The starting design was a 113-residue nanobody, modelled with its binding loops spread across a set of strands on the crossover junction endodeoxyribonuclease RusA.

Target sequence: MSMVYFFVPGKVQGKARPRFSSRSGTVYTPGKTKSYERQIAEAYEAQHGPCFEGAVMVVIEAVFPIPKSWPRAKKAEALAGKLPPGKPDIDNILKVVLDGLNGIAYEDDKQVVLTQCKKVYADTTRPAGLYVHVIHLDSPHE

Starting nanobody: QVQLVESGGGLVQPGRSLRLSCAASGYTLSDKIVAWYRQAPGKQRELVASIFLGDYTLYADSVKGRFTISRDNGKNTVYLQMNSLKPEDTAVYYCNVWFTDYWGQGTQVTVSS

Predicted starting complex, target first:
Amino acid sequence: MSMVYFFVPGKVQGKARPRFSSRSGTVYTPGKTKSYERQIAEAYEAQHGPCFEGAVMVVIEAVFPIPKSWPRAKKAEALAGKLPPGKPDIDNILKVVLDGLNGIAYEDDKQVVLTQCKKVYADTTRPAGLYVHVIHLDSPHE
Amino acid sequence: QVQLVESGGGLVQPGRSLRLSCAASGYTLSDKIVAWYRQAPGKQRELVASIFLGDYTLYADSVKGRFTISRDNGKNTVYLQMNSLKPEDTAVYYCNVWFTDYWGQGTQVTVSS
């Protein structure tokens, strides 16, 4: 009780846009390809995370690789936090995490009352990817 | 090289206080989420307290109202003020920077009558 920590390896993705099928005339999420939201849900479930009741806090660190082709000075700026990572935008990262956990870590993302989300470049101590804590709060906003 | 060093542990009587320190070198704590964990013999490591960005804090239910986590960015140090200590607080206390493998070596706290 009452926190679950998980990691999603690979390139951080933002919320996928729904696609329109001209054949069926409906809006749908693309294909049977495993979505990033599904990867997030599976990573949570692999930690045996509960479906929390009540208020939840979600803490995210999105870790981006530093391109090998960059000059040494630019890599140093990235490591020092002086160079913001590129796409996806932070709001799309938050959205994909909250949507991916909906019905999994909580029944409704209205339960998420507090978030902290940060985009950073990878250093040598950890791989690039998505790092998430889901925290059950005893009361709203401490 | 990153190093976290806990200090301030000891043997104390129930009801007394201790202040633990977690000092970092080679790494800046001011924009990090830092947490104290504890591990009693034969038990799993448990979260005690966390300090988040903007100095929002969370506590385990067993320590709420007795323990206070804080940071001093000028000293690159995070503290755990432990008041009204109980025998159940006996453990090795560790600091950790969330989303990293950075851990201190721990400091022993023993609460015994």
């Amino acid at each position: 009780m009452s926190m679950v920590y998980f990691f999603v390896p690979g390139k951080v993705q933002g919320k996928a846009r729904p696609r329109f099928s001209s054949r069926s005339g409906t809006v749908y999420t693309p294909g049977k390809t495993k979505s990033y939201e599904r990867q997030i849900a599976e990573a949570y479930e692999a930690q045996h995370g509960p479906c929390f009741e009540g208020a939840v806090m979600v803490v995210i660190e999105a870790v981006f690789p530093i391109p090998k082709s960059w000059p040494r000075a630019k890599k140093a700026e990235a490591l020092a936090g002086k160079l913001p990572p590129g796409k996806p935008d932070i709001d799309n990262i938050l959205k994909v995490v909250l949507d991916g956990l909906n019905g999994i870590a909580y029944e409704d993302d209205k339960q998420v009352v507090l978030t902290q989300c940060k985009k950073v470049y990878a250093d040598t101590t950890r791989p690039a990817g998505l790092y998430v804590h889901v925290i059950h709060l005893d009361s709203p906003h401490e | 090289q990153v190093q976290l060093v806990e200090s301030g542990g000891g043997l104390v009587q129930p009801g007394r206080s201790l202040r633990l320190s977690c000092a970092a070198s080679g790494y800046t704590l001011s924009d990090k989420i830092v947490a104290w964990y504890r591990q009693a013999p034969g038990k799993q490591r448990e979260l005690v307290a966390s300090i988040f960005l903007g100095d929002y804090t969370l506590y385990a239910d067993s320590v709420k109202g007795r323990f206070t986590i804080s940071r001093d960015n000028g000293k690159n140090t995070v503290y755990l003020q432990m008041n009204s200590l109980k025998p159940e607080d006996t453990a090795v206390y560790y600091c950790n920077v969330w989303f990293t493998d950075y851990w201190g070596q721990g400091t022993q706290v023993t609460v015994s009558s």

Residues are numbered sequentially along each chain, not by an antibody scheme. All structures and binding outcomes here were computed, and none was measured.

In CDR2, the nanobody's F52, Y56 and L58 covered a greasy patch that included the target's M57, I135 and L137. CDR3 set W98 and F99 beside the target's H133, while D31 in CDR1 formed a salt bridge with the target's K118.

The first variant, F99L, seemed to hurt predicted binding badly. F99 had nestled among the target's Y5, V59, E61, Y131, V132 and H133, with a backbone hydrogen bond to R126. With leucine, the complex could not be modelled reliably, suggesting that this aromatic neighbourhood needed a broad, flat ring.

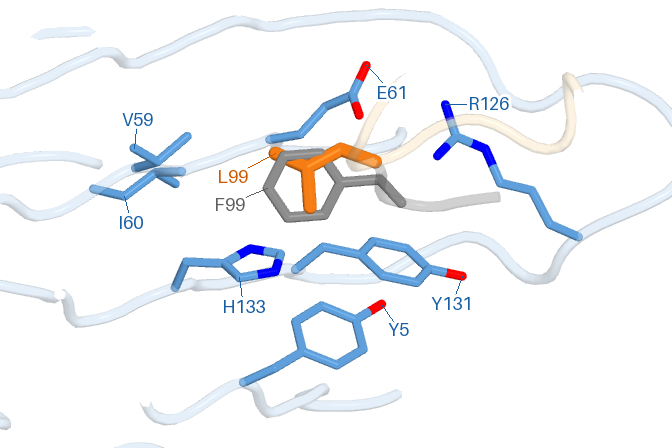
F99L near the target's Y5, Y131 and H133, with the old side chain gray, the new one orange and target residues blue. Dashes in these pictures mark polar contacts in a single prediction; the text goes by what most predictions agree on, which may be fewer bonds.

The combination of F52V, Y56K and W98H was computed to be very unfavorable. The original rings had covered target residues including M57, L114 and I135. Shrinking two and swapping the other for a charge probably sacrificed hydrophobic contact, but no dependable structure emerged to apportion the blame.

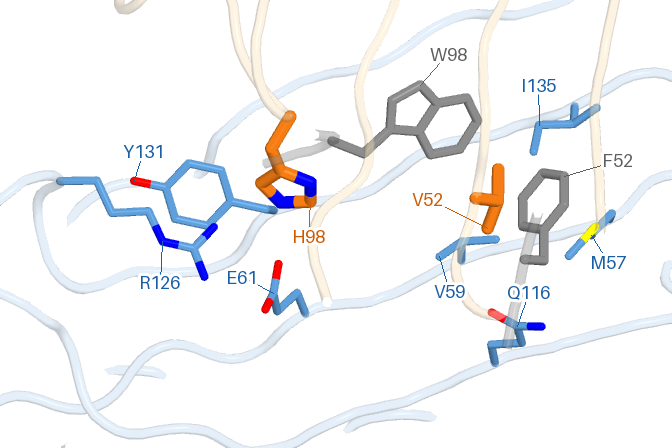
W98H and F52V with the target's M57, V59 and I135.

For the variant carrying D31H, Y56F and L58N, predicted binding was much weaker than that of the starting design. It gave up the acid paired with the target's K118 and put a polar amide where leucine had met the target's I135 and L137. Either might have mattered, and its placement was uncertain.

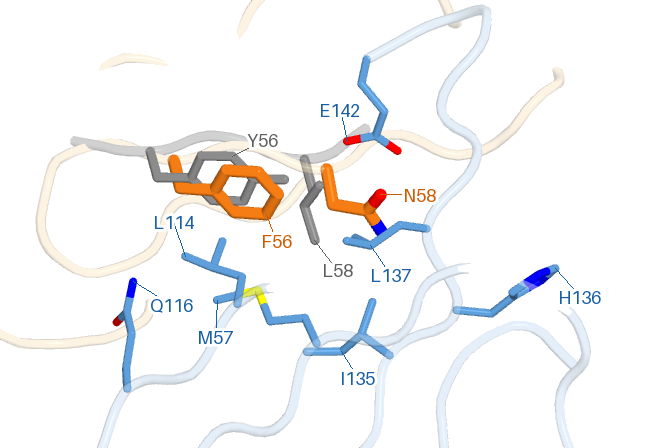
L58N and Y56F with the target's M57, I135 and L137.

Next came D31V, F52Y and F99S, which together hurt modelled binding. The salt-bridging acid and the ring at 99 were both gone, and a hydroxyl was added beside the target's greasy patch. Without a trustworthy complex, these effects could not be separated.

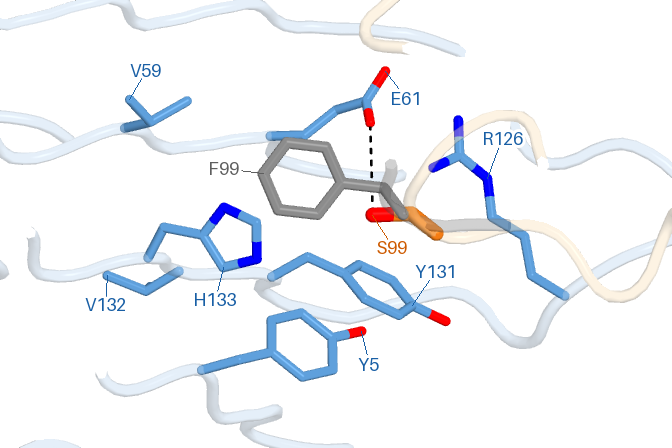
F99S with the target's Y5, Y131 and H133.

On its own, L58V underperformed the starting design in predicted binding. Leucine had reached the target's I135 and L137, and the shorter valine may have fallen short in this arrangement, though the variant found no convincing fit.

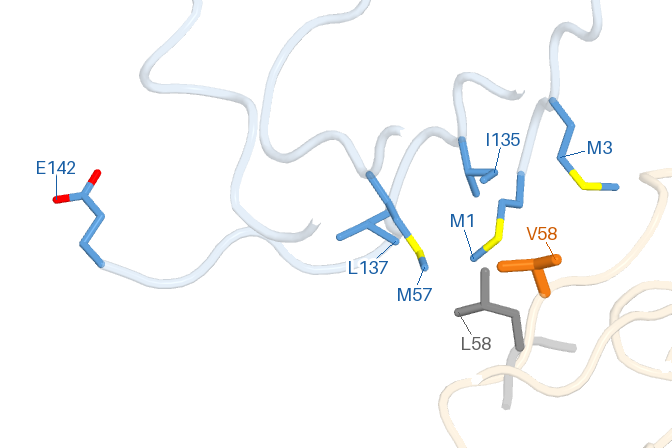
L58V with the target's I135 and L137.

In silico, Y102S left affinity about the same. The tyrosine had rested against the target's T125, whereas serine made no lasting contact, so that touch was apparently dispensable. The mutation was not kept.

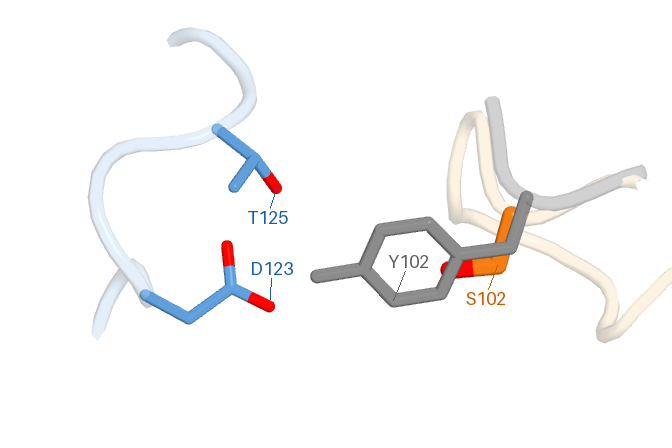
Y102S with the target's D123 and T125.

Combining D31G, Y56F and L58V seemed to hurt predicted binding severely. Glycine removed the charge facing the target's K118, while the CDR2 mutations trimmed side chains over the target's M57 and I135. The resulting model was too uncertain to show new contacts.

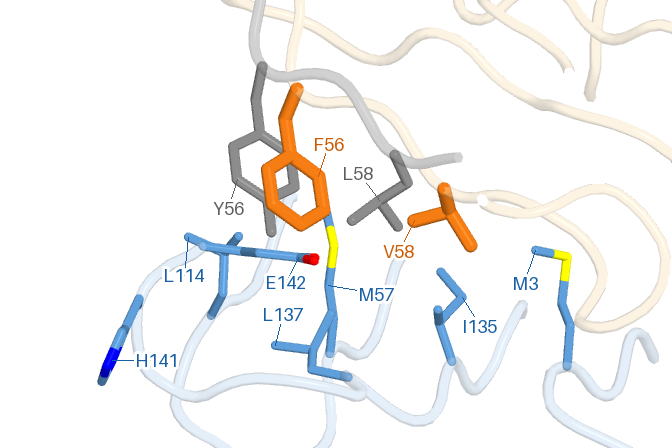
Y56F and L58V with the target's M57, L114 and I135.

The set Y56F, L58V and W98P was computed to be favorable. The nanobody shifted: F56 kept the target's M57 and L114 and added L137, while V58 retained only I135. Where tryptophan had lain against the target's M3, H133 and I135, proline merely grazed R126 and H133. The nanobody's I33 now reached the target's H133, and its Y37 hydrogen-bonded to the target's Y5.

Losing the bulky tryptophan may have allowed this reseating, although no mutation could take sole credit. All three were carried forward in the best design so far.

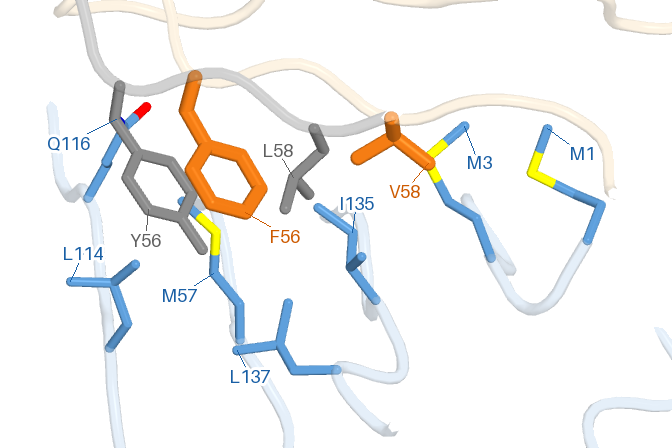
Y56F and L58V with the target's M57, I135 and L137.

With F52L added, predicted binding was far stronger than that of the best design so far. Phenylalanine had been touching the target's M3, V59, H133 and I135; leucine settled against M57 and I135. The nanobody moved again, bringing its L53 onto the target's V59 and E61 and its L47 onto the target's S2.

The D31 salt bridge and Y37 hydrogen bond both disappeared, so a closer hydrophobic fit plausibly outweighed them. F52L was kept, and this became the best design so far.

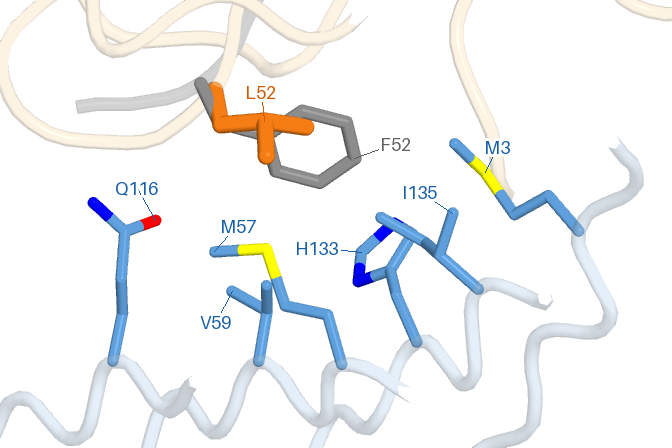
F52L with the target's M57, V59 and I135.

Binding was then computed for V58Y, which hurt it greatly. Valine had by now come to rest on the target's M1, whereas tyrosine met S2, M3 and I135. The nanobody's L47 lost the target's M1 and S2, and its L52 lost the target's M57. The larger ring appeared to push neighbours out of place.

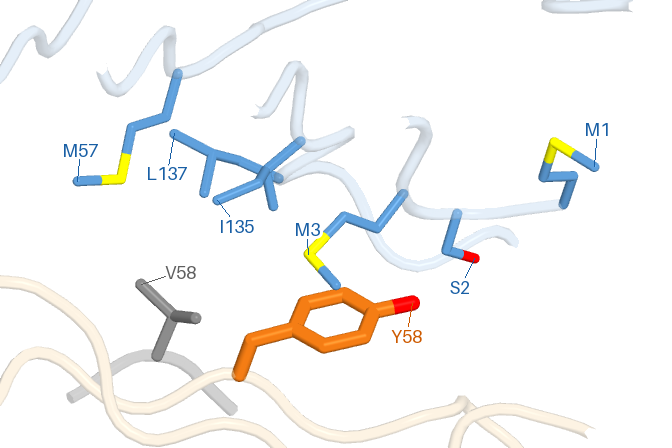
V58Y with the target's M1, S2, M3 and I135.

The L52Y variant fell far below the best design so far in predicted binding. Tyrosine kept the target's I135, traded M57 for V59 and H133, and even hydrogen-bonded to H133. But the nanobody's L53 slipped off the target's V59 and E61. As with phenylalanine, a ring here seemed to prevent the seating that leucine allowed.

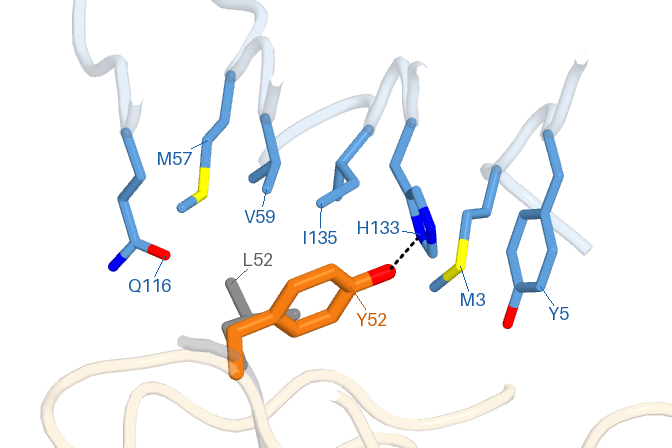
L52Y with the target's M57, H133 and I135.

In silico, V58W sharply lowered affinity. Tryptophan exchanged valine's contact with the target's M1 for contact with M3 and a hydrogen bond to S2. The nanobody's L47 and L52 suffered the same losses as with V58Y, again pointing to excess bulk.

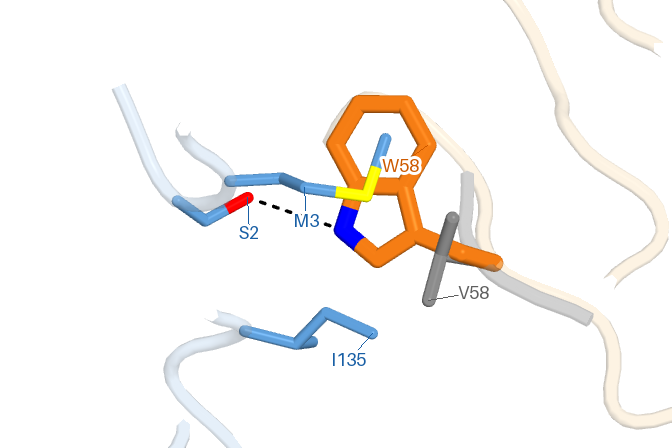
V58W with the target's S2, M3 and I135, the old binder overlaid on the new pose.

The P98F change seemed to do major harm to predicted binding. Proline now sat against the target's Y5 and H133, while phenylalanine took H133 and I135. The nanobody's I33 lost the target's H133 and its L52 lost the target's I135, as though the ring had crowded them out.

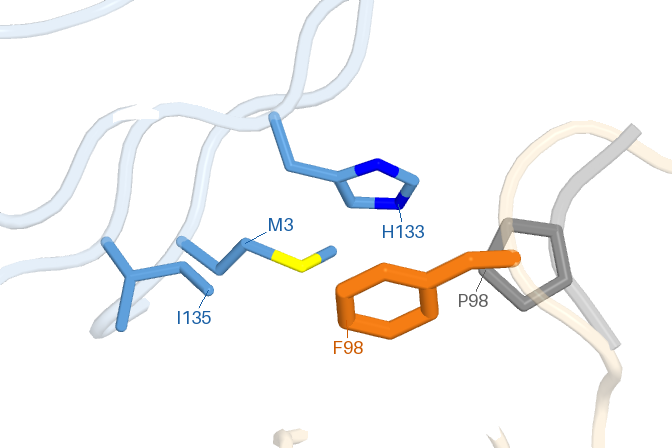
P98F with the target's M3, H133 and I135, the old binder overlaid on the new pose.

Restoring the original residue with P98W was also computed to be very unfavorable. Tryptophan regained the target's M3 and I135 and left Y5, but the nanobody's I33 and L52 lost the same partners as with P98F. This single reversal showed that proline mattered to the modelled fit, probably by leaving room.

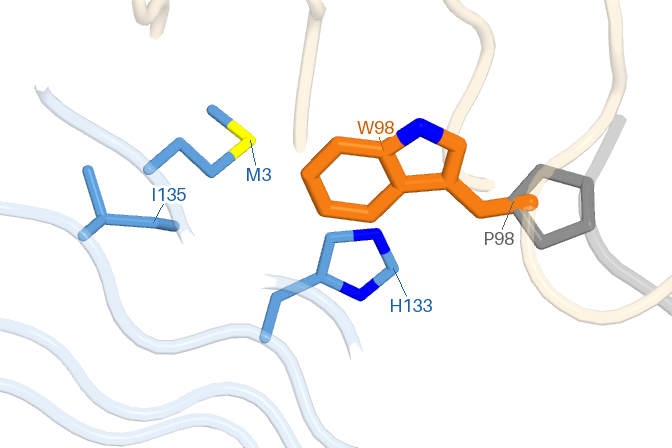
P98W with the target's M3, H133 and I135, the old binder overlaid on the new pose.

For S50W, predicted binding was much weaker than that of the best design so far. Serine had only brushed the target's M3, and tryptophan yielded no credible complex. The gap was perhaps too tight for so large a side chain.

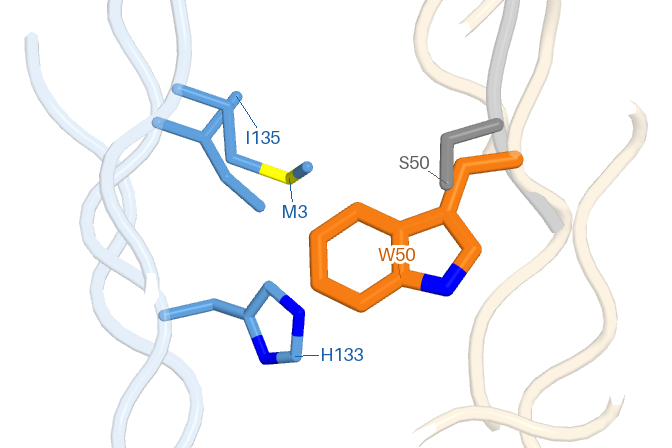
S50W with the target's M3, H133 and I135.

Next was Y59L, which substantially hurt modelled binding. Tyrosine had hardly met the target's M1. The leucine variant gained a backbone hydrogen bond to the target's S2, while the nanobody's L47 lost contact with that residue. These small changes did not explain so large a drop.

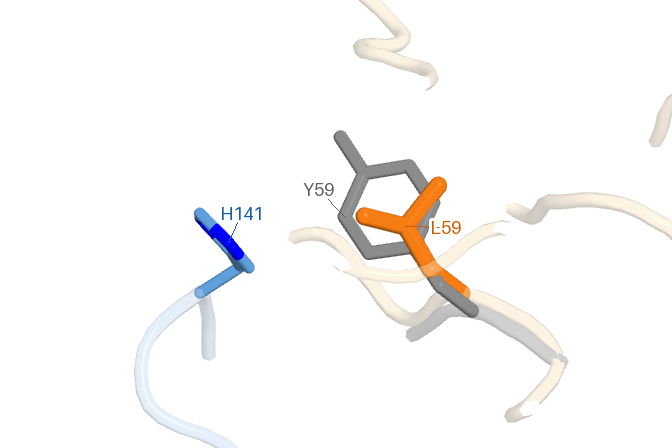
Y59L with the target's H141, the old binder overlaid on the new pose.

A variant with L52E, L53I and T100A greatly underperformed the best design so far in predicted binding. It placed a charge where leucine had met the target's M57 and I135, reshaped the side chain beside the target's Q116, and trimmed a threonine that skimmed the target's Y5. Burying the charge was a plausible cause, but no mutation was isolated and the model was unreliable.

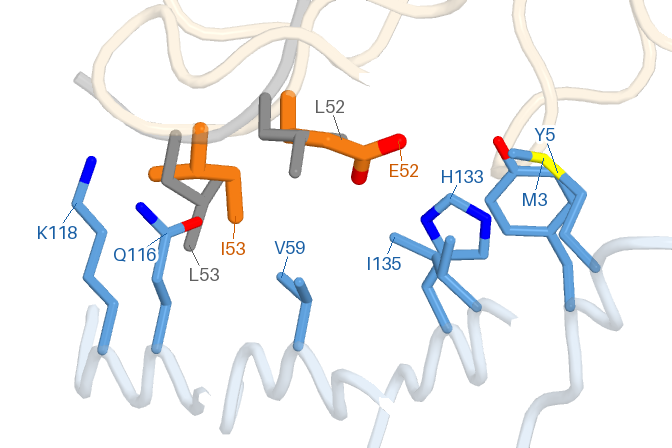
L53I and L52E with the target's V59, Q116 and I135.

In silico, L53W cut affinity steeply. Tryptophan preserved leucine's contacts with the target's V59, E61, Q116 and K118, including the backbone hydrogen bond to Q116, and added I60. Yet the nanobody shifted, pulling its L47 off the target's M1 and S2 and its L52 off the target's I135. The local gain apparently cost the wider fit.

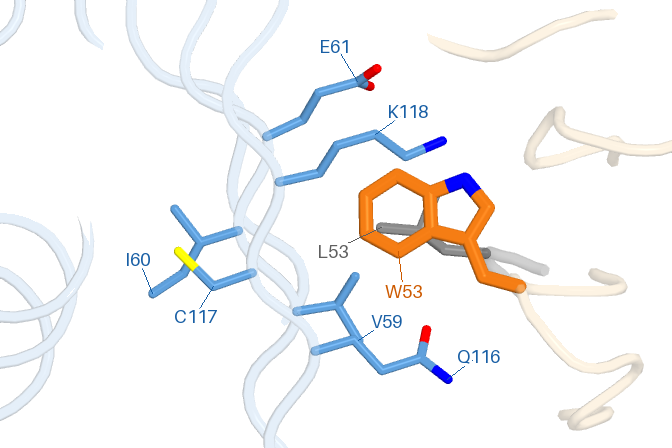
L53W with the target's V59, I60, E61 and Q116.

The best design overall carried F52L, Y56F, L58V and W98P. It was predicted to bind far better than the start, with a confidently modelled interface.

Final nanobody: QVQLVESGGGLVQPGRSLRLSCAASGYTLSDKIVAWYRQAPGKQRELVASILLGDFTVYADSVKGRFTISRDNGKNTVYLQMNSLKPEDTAVYYCNVPFTDYWGQGTQVTVSS

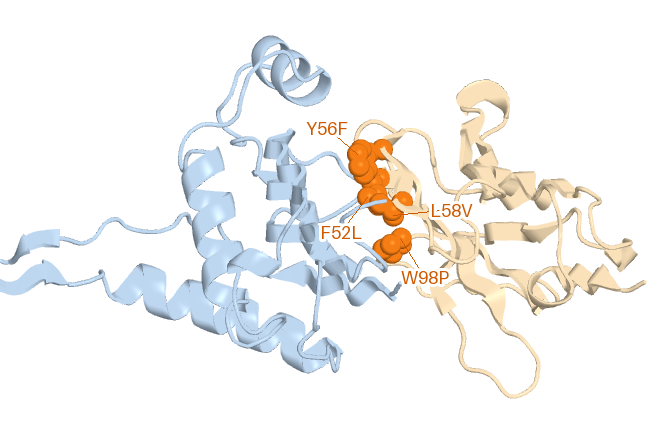
The final complex, with the target pale blue, the binder pale orange and side chains that differ from the start as orange spheres.

For this target, the predictions favor moderately sized hydrophobic side chains laid across the strands. The nanobody's L52 covers the target's M57 and I135, with F56 also on M57. Its L53 spans the target's V59, E61 and K118 and makes a backbone hydrogen bond to Q116. Its L47 and V58 meet the target's N-terminus, although valine at 58 was favored only in combination.

Around the target's Y5 and H133, the predictions favor a compact proline at nanobody position 98 beside an aromatic ring at 99, with the nanobody's I33 also touching H133. They favor keeping the nanobody's Y59, for unclear reasons, and disfavor aromatic bulk at its positions 50, 52, 53, 58 and 98. An added hydrogen bond or contact did not pay when it unseated the neighbouring hydrophobic side chains.